Client: The target is an AA1-like domain-containing protein from Zymoseptoria.

Target sequence: MAGSAVALPSAPNPNPNPGSNPASSYTYDIKDFTERKTNAGDITLVTFNIVGTGGSTVNAHCVPWDVTRKKPVDDWQDKVLYACGENLPFYFTYTEETEELFLLQGAAPIDHLSGETTIATPYCHTAGAGSDQVCTSPAPASITVKKQPEQ

Starting minibinder: QSKDTNSFESFIKKLLSKASSGSFSQEEFRKGLKELSPSELRQLLNVFMSMLDNMKKEQAEKASNSEREKQKMEEMKMYINAAMEELAKRQ

Computed backbone of the complex, before any changes:
Amino acid sequence: MAGSAVALPSAPNPNPNPGSNPASSYTYDIKDFTERKTNAGDITLVTFNIVGTGGSTVNAHCVPWDVTRKKPVDDWQDKVLYACGENLPFYFTYTEETEELFLLQGAAPIDHLSGETTIATPYCHTAGAGSDQVCTSPAPASITVKKQPEQ
Amino acid sequence: QSKDTNSFESFIKKLLSKASSGSFSQEEFRKGLKELSPSELRQLLNVFMSMLDNMKKEQAEKASNSEREKQKMEEMKMYINAAMEELAKRQ
């Protein structure tokens, strides 16, 4: 017999039920938020982990990605939107003055979720060579991404 | 001297807000692009290209080509083209 009897009437649809499944929002923990800084205090890199909550299995390491050069960004700029790696549906900005992380999931402006959270002030340790510092947030931050209110 | 708080981040947040309403015009988008620097435009284009690539991969994995998904991809391509046109005008 043909081994694929998928003839049952259970319709294969992408779940049009808005209350249960098309993820109108997601909540993540932002863990291990880390800045590398020059000795003058200028941020040169931001990385963190996006970890799903409530049964979600998302566990993504966010490294600012240069899509054109297909490698990590090497010229970090505050408040600029970066992709979170090569094949991840996450994008972010970080604003050092306010310690705010903005996270975007999906494909803006067409079909996306977004949210903002405040990162606990990172604590810095010398990186050994004396030419830079590694500063890590002492606590995870919670962020909820959802459709923006102006529909 | 202005603080330029309506920089790249402000443009992105405004874009996201208007796009959610479903009535974001190409004219408004192009007007916003004119406020970005060339480096900001290049970064925006990088992000849009990443998003389009992810949309293509998801479509290929589903083996589905609904009219809604096609429209979303064409809309993304229009935004990419507008950003490329604006960047080219500055060259």

Consultant: The structures and binding effects here are all computed predictions, not measurements.

Client: Take L15K+L16I+E75I in the binder. L15 rests on the target's P109, L16 on its F102, L104, A108 and H112, and E75 on its I110.

Consultant: This variant is far less likely to bind, by the model, and has no reliable docked structure. Charging one hydrophobic contact and reshaping its neighbor may spoil the fit, but the swaps can't be judged separately. The starting design remains the incumbent.

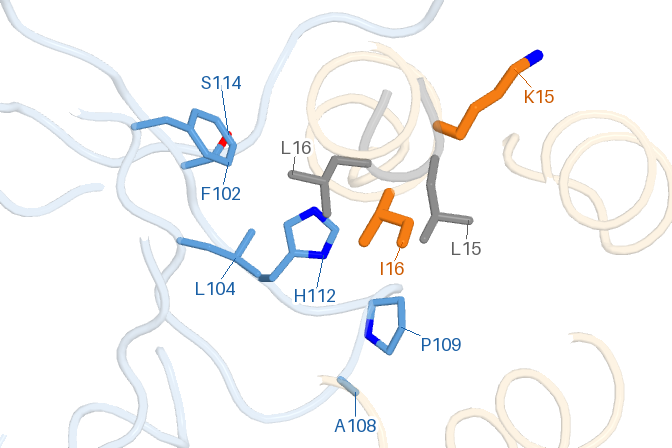
L16I and L15K near the target's F102, L104, P109 and H112, with old side chains gray, new ones orange and target residues blue. Throughout, dashed lines are the polar contacts of just the one model drawn; the text goes by what most predictions agree on, which may be fewer bonds.

Client: What about V47K? That valine, in helix 3, lies against the target's L81 and Y91.

Consultant: Predicted binding becomes much less likely, and the model settles on no clear complex. Lysine probably forces a long, charged side chain into a spot suited to a compact hydrophobic one. V47 stays.

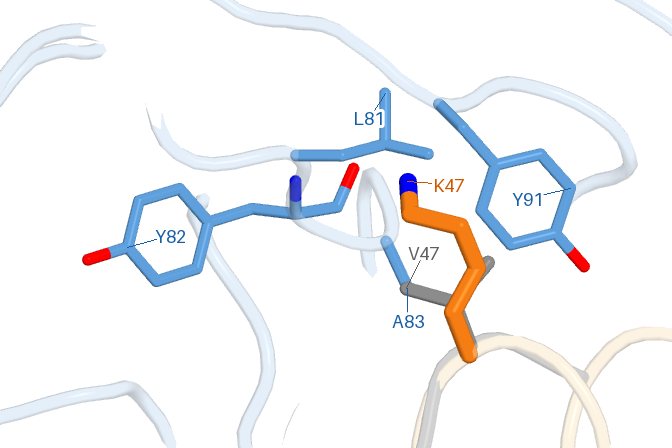
V47K overlaid on the incumbent's pose, beside the target's L81, Y82 and Y91.

Client: And F8A+L16S+S50D? F8 covers the target's V80 and L81, L16 meets its F102 and L104 patch, and S50 touches its V67 and hydrogen-bonds to its Y91.

Consultant: The model rates this far less likely to bind and cannot place it with confidence. Shrinking two hydrophobic side chains while putting a charge beside Y91 could explain that, though their shares are unknown.

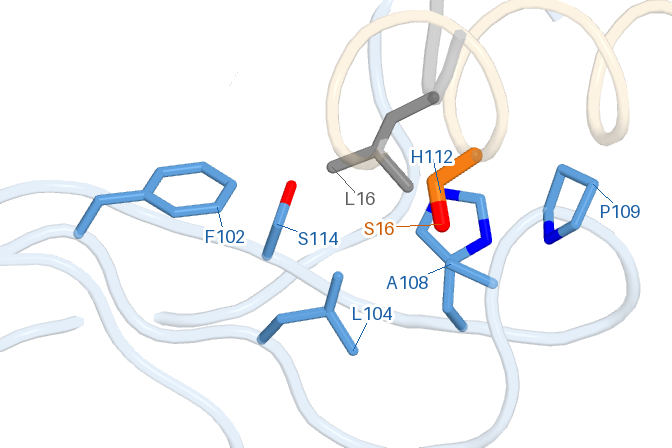
L16S overlaid on the incumbent's pose, among the target's F102, L104, A108 and H112.

Client: How does L15Q+G22P+M51R fare? L15 touches the target's P109, and G22 is a loop residue without a consistent contact. M51 nestles against the target's Y91, L104, A107 and A108, its backbone hydrogen-bonded to Y91.

Consultant: Binding is much less likely, by the model, and no dependable pose emerges. Arginine may be too bulky and charged for that nonpolar site, but the polar glutamine or the stiffening proline could also contribute.

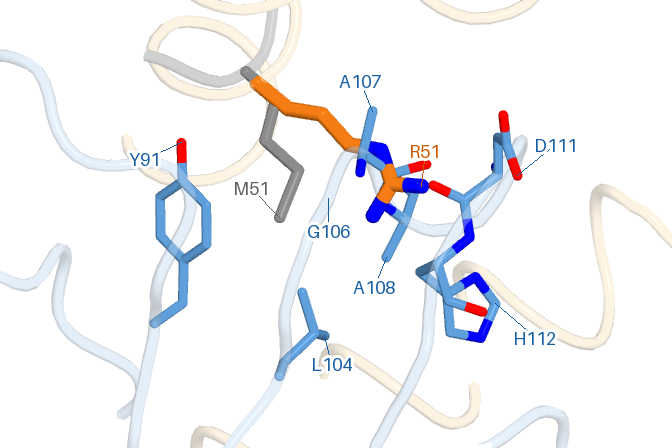
M51R overlaid on the incumbent's pose, near the target's Y91, L104, A107 and A108.

Client: Consider M55L, where the helix 3 methionine touches the target's A107.

Consultant: This one is more likely to bind, by the model, and becomes the incumbent. Leucine keeps A107 and adds the target's G19, while the binder's N54 and K57 reach the target's P18. Some packing on F102, L104 and A108 is lost. A less flexible hydrophobic side chain may help seat the helix against the target's N-terminal loop.

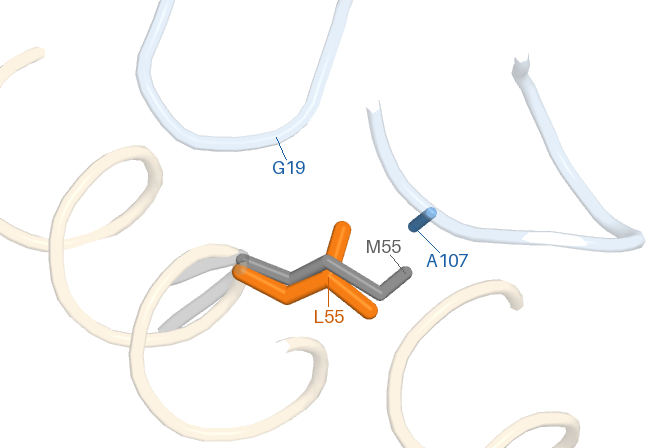
M55L beside the target's G19 and A107.

Client: What of Q43Y+N46K+N54A? Q43 lies on the target's V80 and Y82 and hydrogen-bonds to its L81 backbone. N46 bonds to its V67 backbone, and N54 touches its P18 and bonds to its Y91 and L88 backbone.

Consultant: The variant is predicted to be far less likely to bind, so M55L alone carries forward. Y43 keeps the L81 bond, but K46 only leans on the target's V67 and T68, and A54 hardly reaches its N87. The binder's I12 and V47 also leave L81. Lost hydrogen bonds and looser packing may both matter.

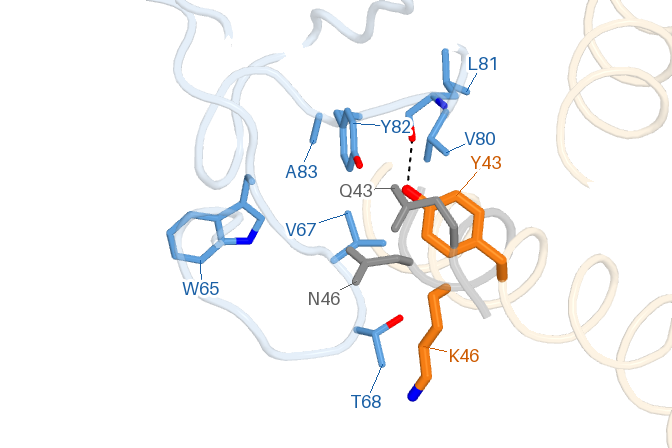
Q43Y and N46K near the target's V67, T68, V80 and Y82.

Client: Then F8K+S50V+L55R? F8 sits on the target's V80 and L81, S50 hydrogen-bonds to its Y91, and L55 meets its G19 and A107.

Consultant: The modelled chance of binding drops sharply. K8 holds no lasting contact, V50 touches Y91 without the hydrogen bond, and R55 trades leucine's partners for a salt bridge to the target's D111. That bridge apparently can't repay the combined losses.

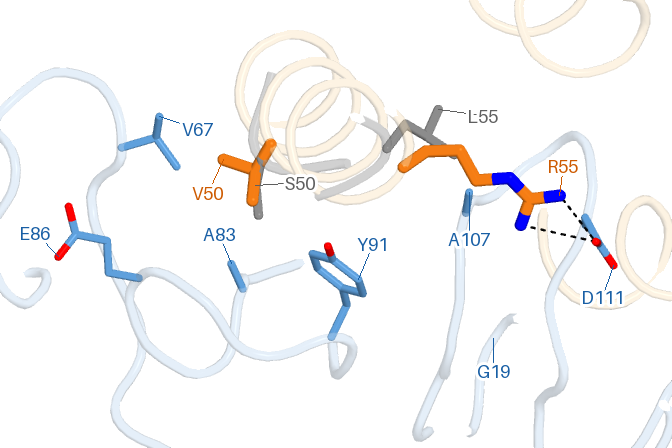
S50V and L55R near the target's V67, Y91, A107 and D111.

Client: What does A19I do? The helix 1 alanine touches the target's P109.

Consultant: It makes the design much less likely to bind, by the model. Isoleucine adds the target's I110, but the binder's L15 slips off P109 and its L16 off F102. The extra bulk may wedge the helix away from its other partners, so an added contact need not be a gain.

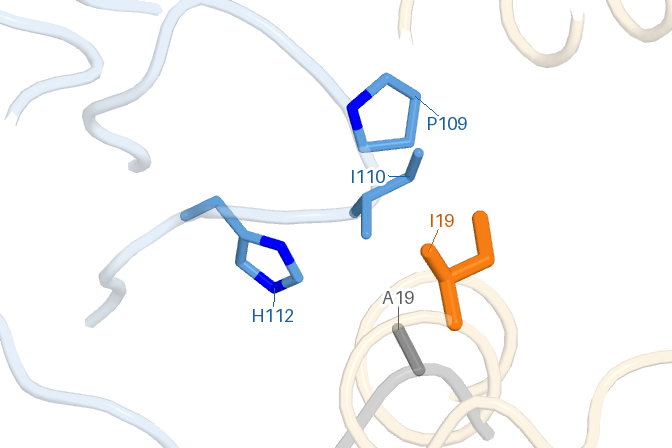
A19I beside the target's P109, I110 and H112.

Client: How about S21D+V47K+M51F? S21 touches the target's E150, V47 its L81, Y82 and Y91, and M51 its Y91, A107 and A108.

Consultant: By the model, it is far less likely to bind, with no trustworthy arrangement on the target. V47K does similar damage alone, so this says little about the other swaps.

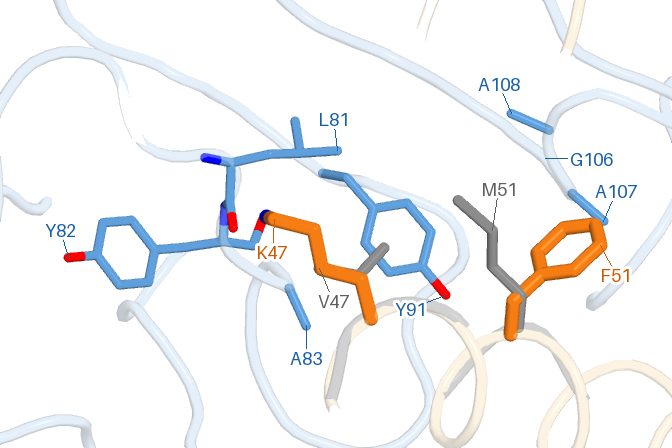
M51F and V47K overlaid on the incumbent's pose, near the target's L81, Y91 and A107.

Client: Take N6D+S39K+M76V. N6 and S39 only graze the target's K79 and Q77, respectively, and M76 in helix 4 rests on its A107 and I110.

Consultant: The model finds this more likely to bind, so these swaps join M55L in the incumbent. K39 forms a salt bridge with the target's D75, V76 sits on its A108, and D6 has no regular partner. The new charge pair or a neater fit at A108 could be responsible, but neither is isolated.

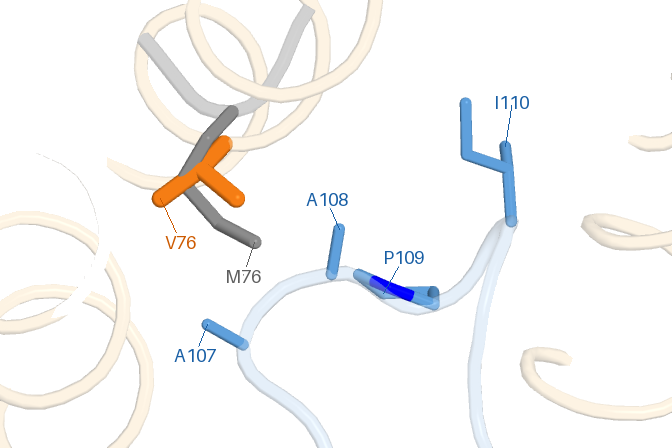
M76V beside the target's A107, A108, P109 and I110.

Client: And Q43N? The glutamine lies across the target's V80 and Y82.

Consultant: Binding becomes less likely in the prediction, so Q43 stays. Asparagine keeps only V80, and the binder's N46 loses a hydrogen bond to the target's W65 backbone. The shorter side chain may fit less well, although reach alone is an uncertain explanation.

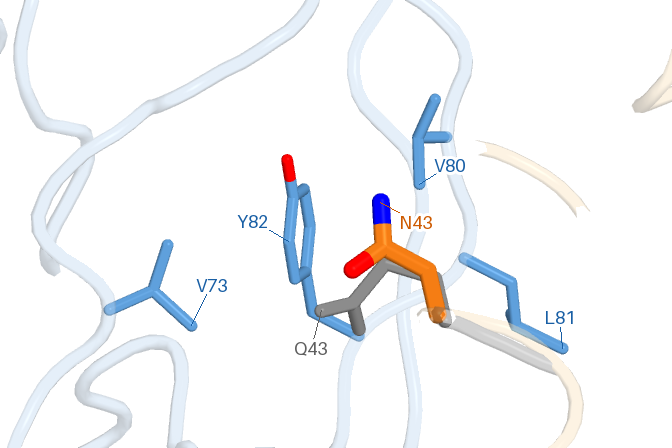
Q43N near the target's V80, L81 and Y82.

Client: What happens with M49Q, where methionine touches the target's V67?

Consultant: It is about as likely to bind, by the model, and the incumbent stands. Glutamine still touches V67. This contact is probably peripheral enough to accept a polar side chain of similar length.

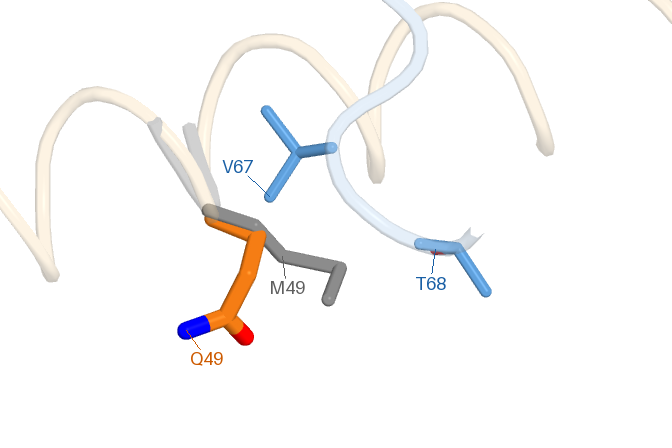
M49Q beside the target's V67 and T68.

Client: Consider A19I+Q43N+K72Q. A19 now meets the target's P109 and I110, and Q43 its V80 and Y82. K72 lies along its A108 and I110, bonds to its G19 backbone and forms a salt bridge with its D111.

Consultant: This is much less likely to bind, the model says. I19 and N43 keep their partners, Y82 included, while Q72 retains A108 and a hydrogen bond to D111 but loses the charge pair, G19 and I110. Since A19I and Q43N each hurt alone, the cost of K72Q is unclear.

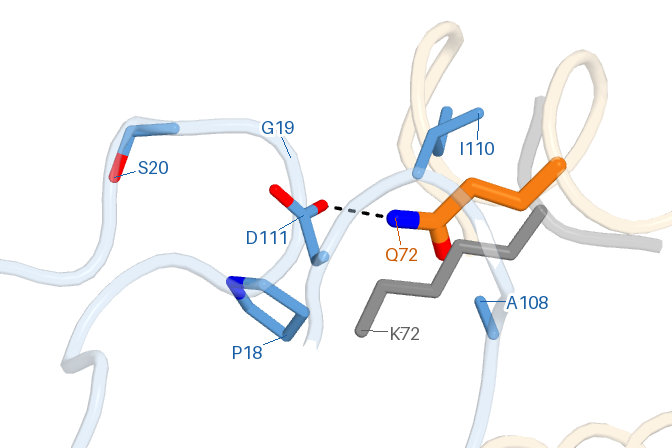
K72Q near the target's G19, A108, I110 and D111.

Client: What about S50F+E75D+Y79D? S50 hydrogen-bonds to the target's Y91. The binder's E75 lies over the target's P109 and I110, bonding to the I110 backbone, and Y79 covers P109.

Consultant: The predicted likelihood of binding falls steeply, and the docking is unresolved. Phenylalanine may crowd Y91, while the short aspartates would offer the target's P109 little cover. Any of them could contribute.

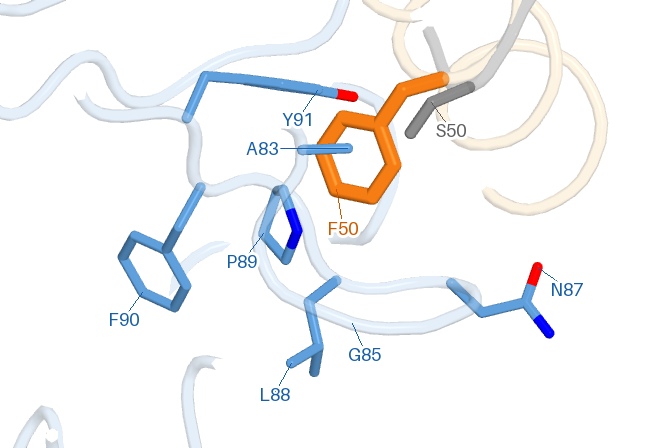
S50F overlaid on the incumbent's pose, near the target's A83, L88 and Y91.

Client: And E40Q? That glutamate just brushes the target's Q77 and V80.

Consultant: The model sees essentially no change in the chance of binding, so E40 stays. Glutamine still skims Q77, suggesting that the charge matters little at this edge.

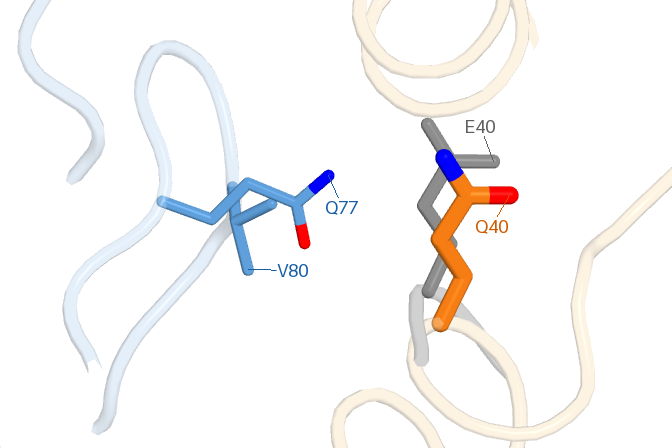
E40Q near the target's Q77 and V80.

Client: How does E75M fare, given that glutamate's packing on the target's P109 and I110 and its bond to the I110 backbone?

Consultant: It is less likely to bind, by the model, and isn't kept. Methionine touches only I110 and loses the hydrogen bond, and helix 3 gives up contacts with the target's P18 and G19. Even beside hydrophobic residues, a polar tip may be useful for holding exposed backbone.

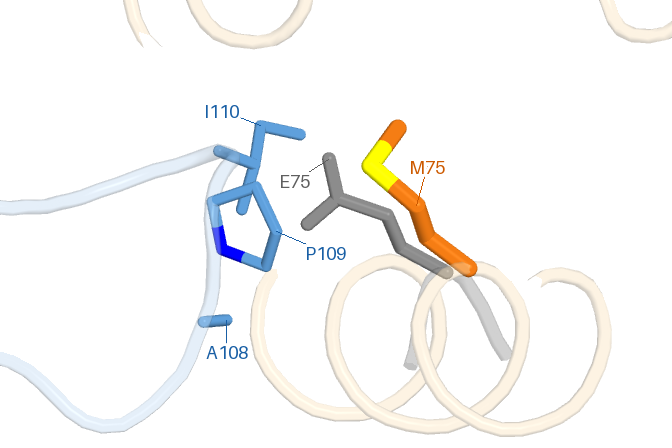
E75M beside the target's A108, P109 and I110.

Client: What of I12L+M49F+N54W? I12 touches the target's L81 and M49 its V67. N54 meets its P18 and N87 and hydrogen-bonds to its Y91 and L88 backbone.

Consultant: Predicted binding is about equally likely, which leaves the incumbent in place. L12 keeps L81, F49 makes only glancing contact, and W54 spreads over the target's G19, N87, L88, P89 and A107. Broad packing may replace asparagine's hydrogen bonds, though the swaps could be offsetting one another.

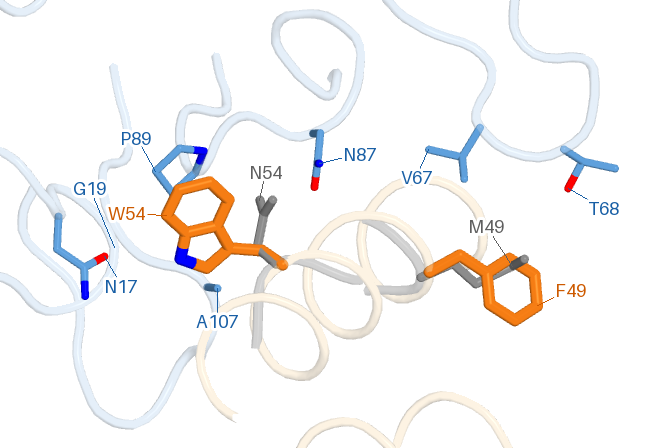
N54W and M49F near the target's V67, N87, P89 and A107.

Client: Take S17Y+E58Y+E75L. S17 hydrogen-bonds to the target's Q151 backbone, E58 touches its P18 and bonds to its G19 and S20, and E75 holds its P109 and I110.

Consultant: The model makes this less likely to bind, so it is set aside. Y17 touches the target's Q148 and Q151, Y58 its N17 and G19, and L75 only its P109. Each trades hydrogen bonding for packing, plausibly a poor exchange, though none can be singled out.

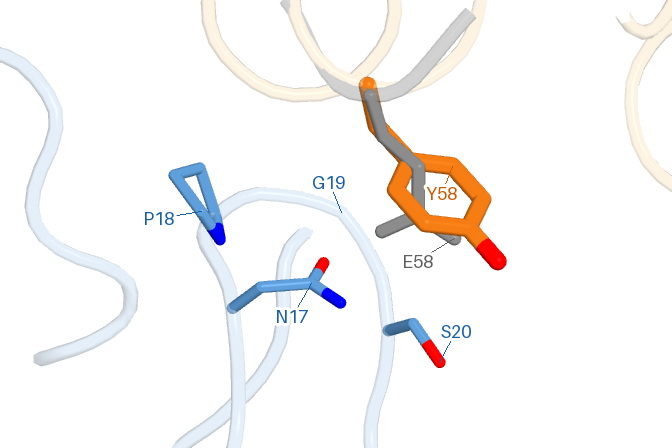
E58Y near the target's N17, P18, G19 and S20.

Client: Which design comes out best?

Consultant: The incumbent carrying N6D+S39K+M55L+M76V. By the model it is far more likely to bind than the start, and its interface is confidently predicted.

Its sequence: QSKDTDSFESFIKKLLSKASSGSFSQEEFRKGLKELSPKELRQLLNVFMSMLDNLKKEQAEKASNSEREKQKMEEVKMYINAAMEELAKRQ

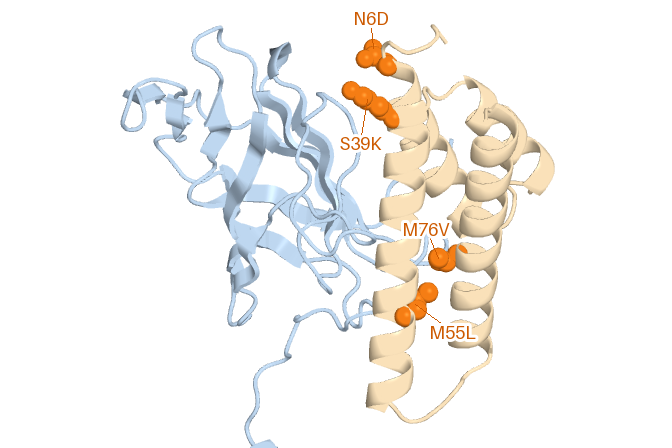
The final complex, with the target pale blue, the binder pale orange and side chains that differ from the start as orange spheres.

Client: What does this target want from a binder?

Consultant: The predictions favor a closely fitted hydrophobic center. The binder's F8, I12 and V47 cover the target's L81, with V47 and M51 against its Y91. L15, L16, a small A19 and Y79 surround its P109, and leucine at 55 is preferred to methionine beside its G19 and A107.

Around that center, they favor polar side chains of suitable reach: Q43 over the target's V80 and Y82, and E75 bonding to its I110 backbone. Support is less direct for N46 at the target's W65 and V67, S50 at its Y91, E58 at its G19 and S20, K39 and K72 at its D75 and D111, and V76 at its A108, since these change only in combinations. Positions 40 and 49 look tolerant, and 54 may accept a large aromatic.

The clearest things to avoid are lysine at 47 and extra bulk at 19, followed by shortening Q43 or making E75 nonpolar. Combinations that put charge into the hydrophobic center also fare poorly in the predictions.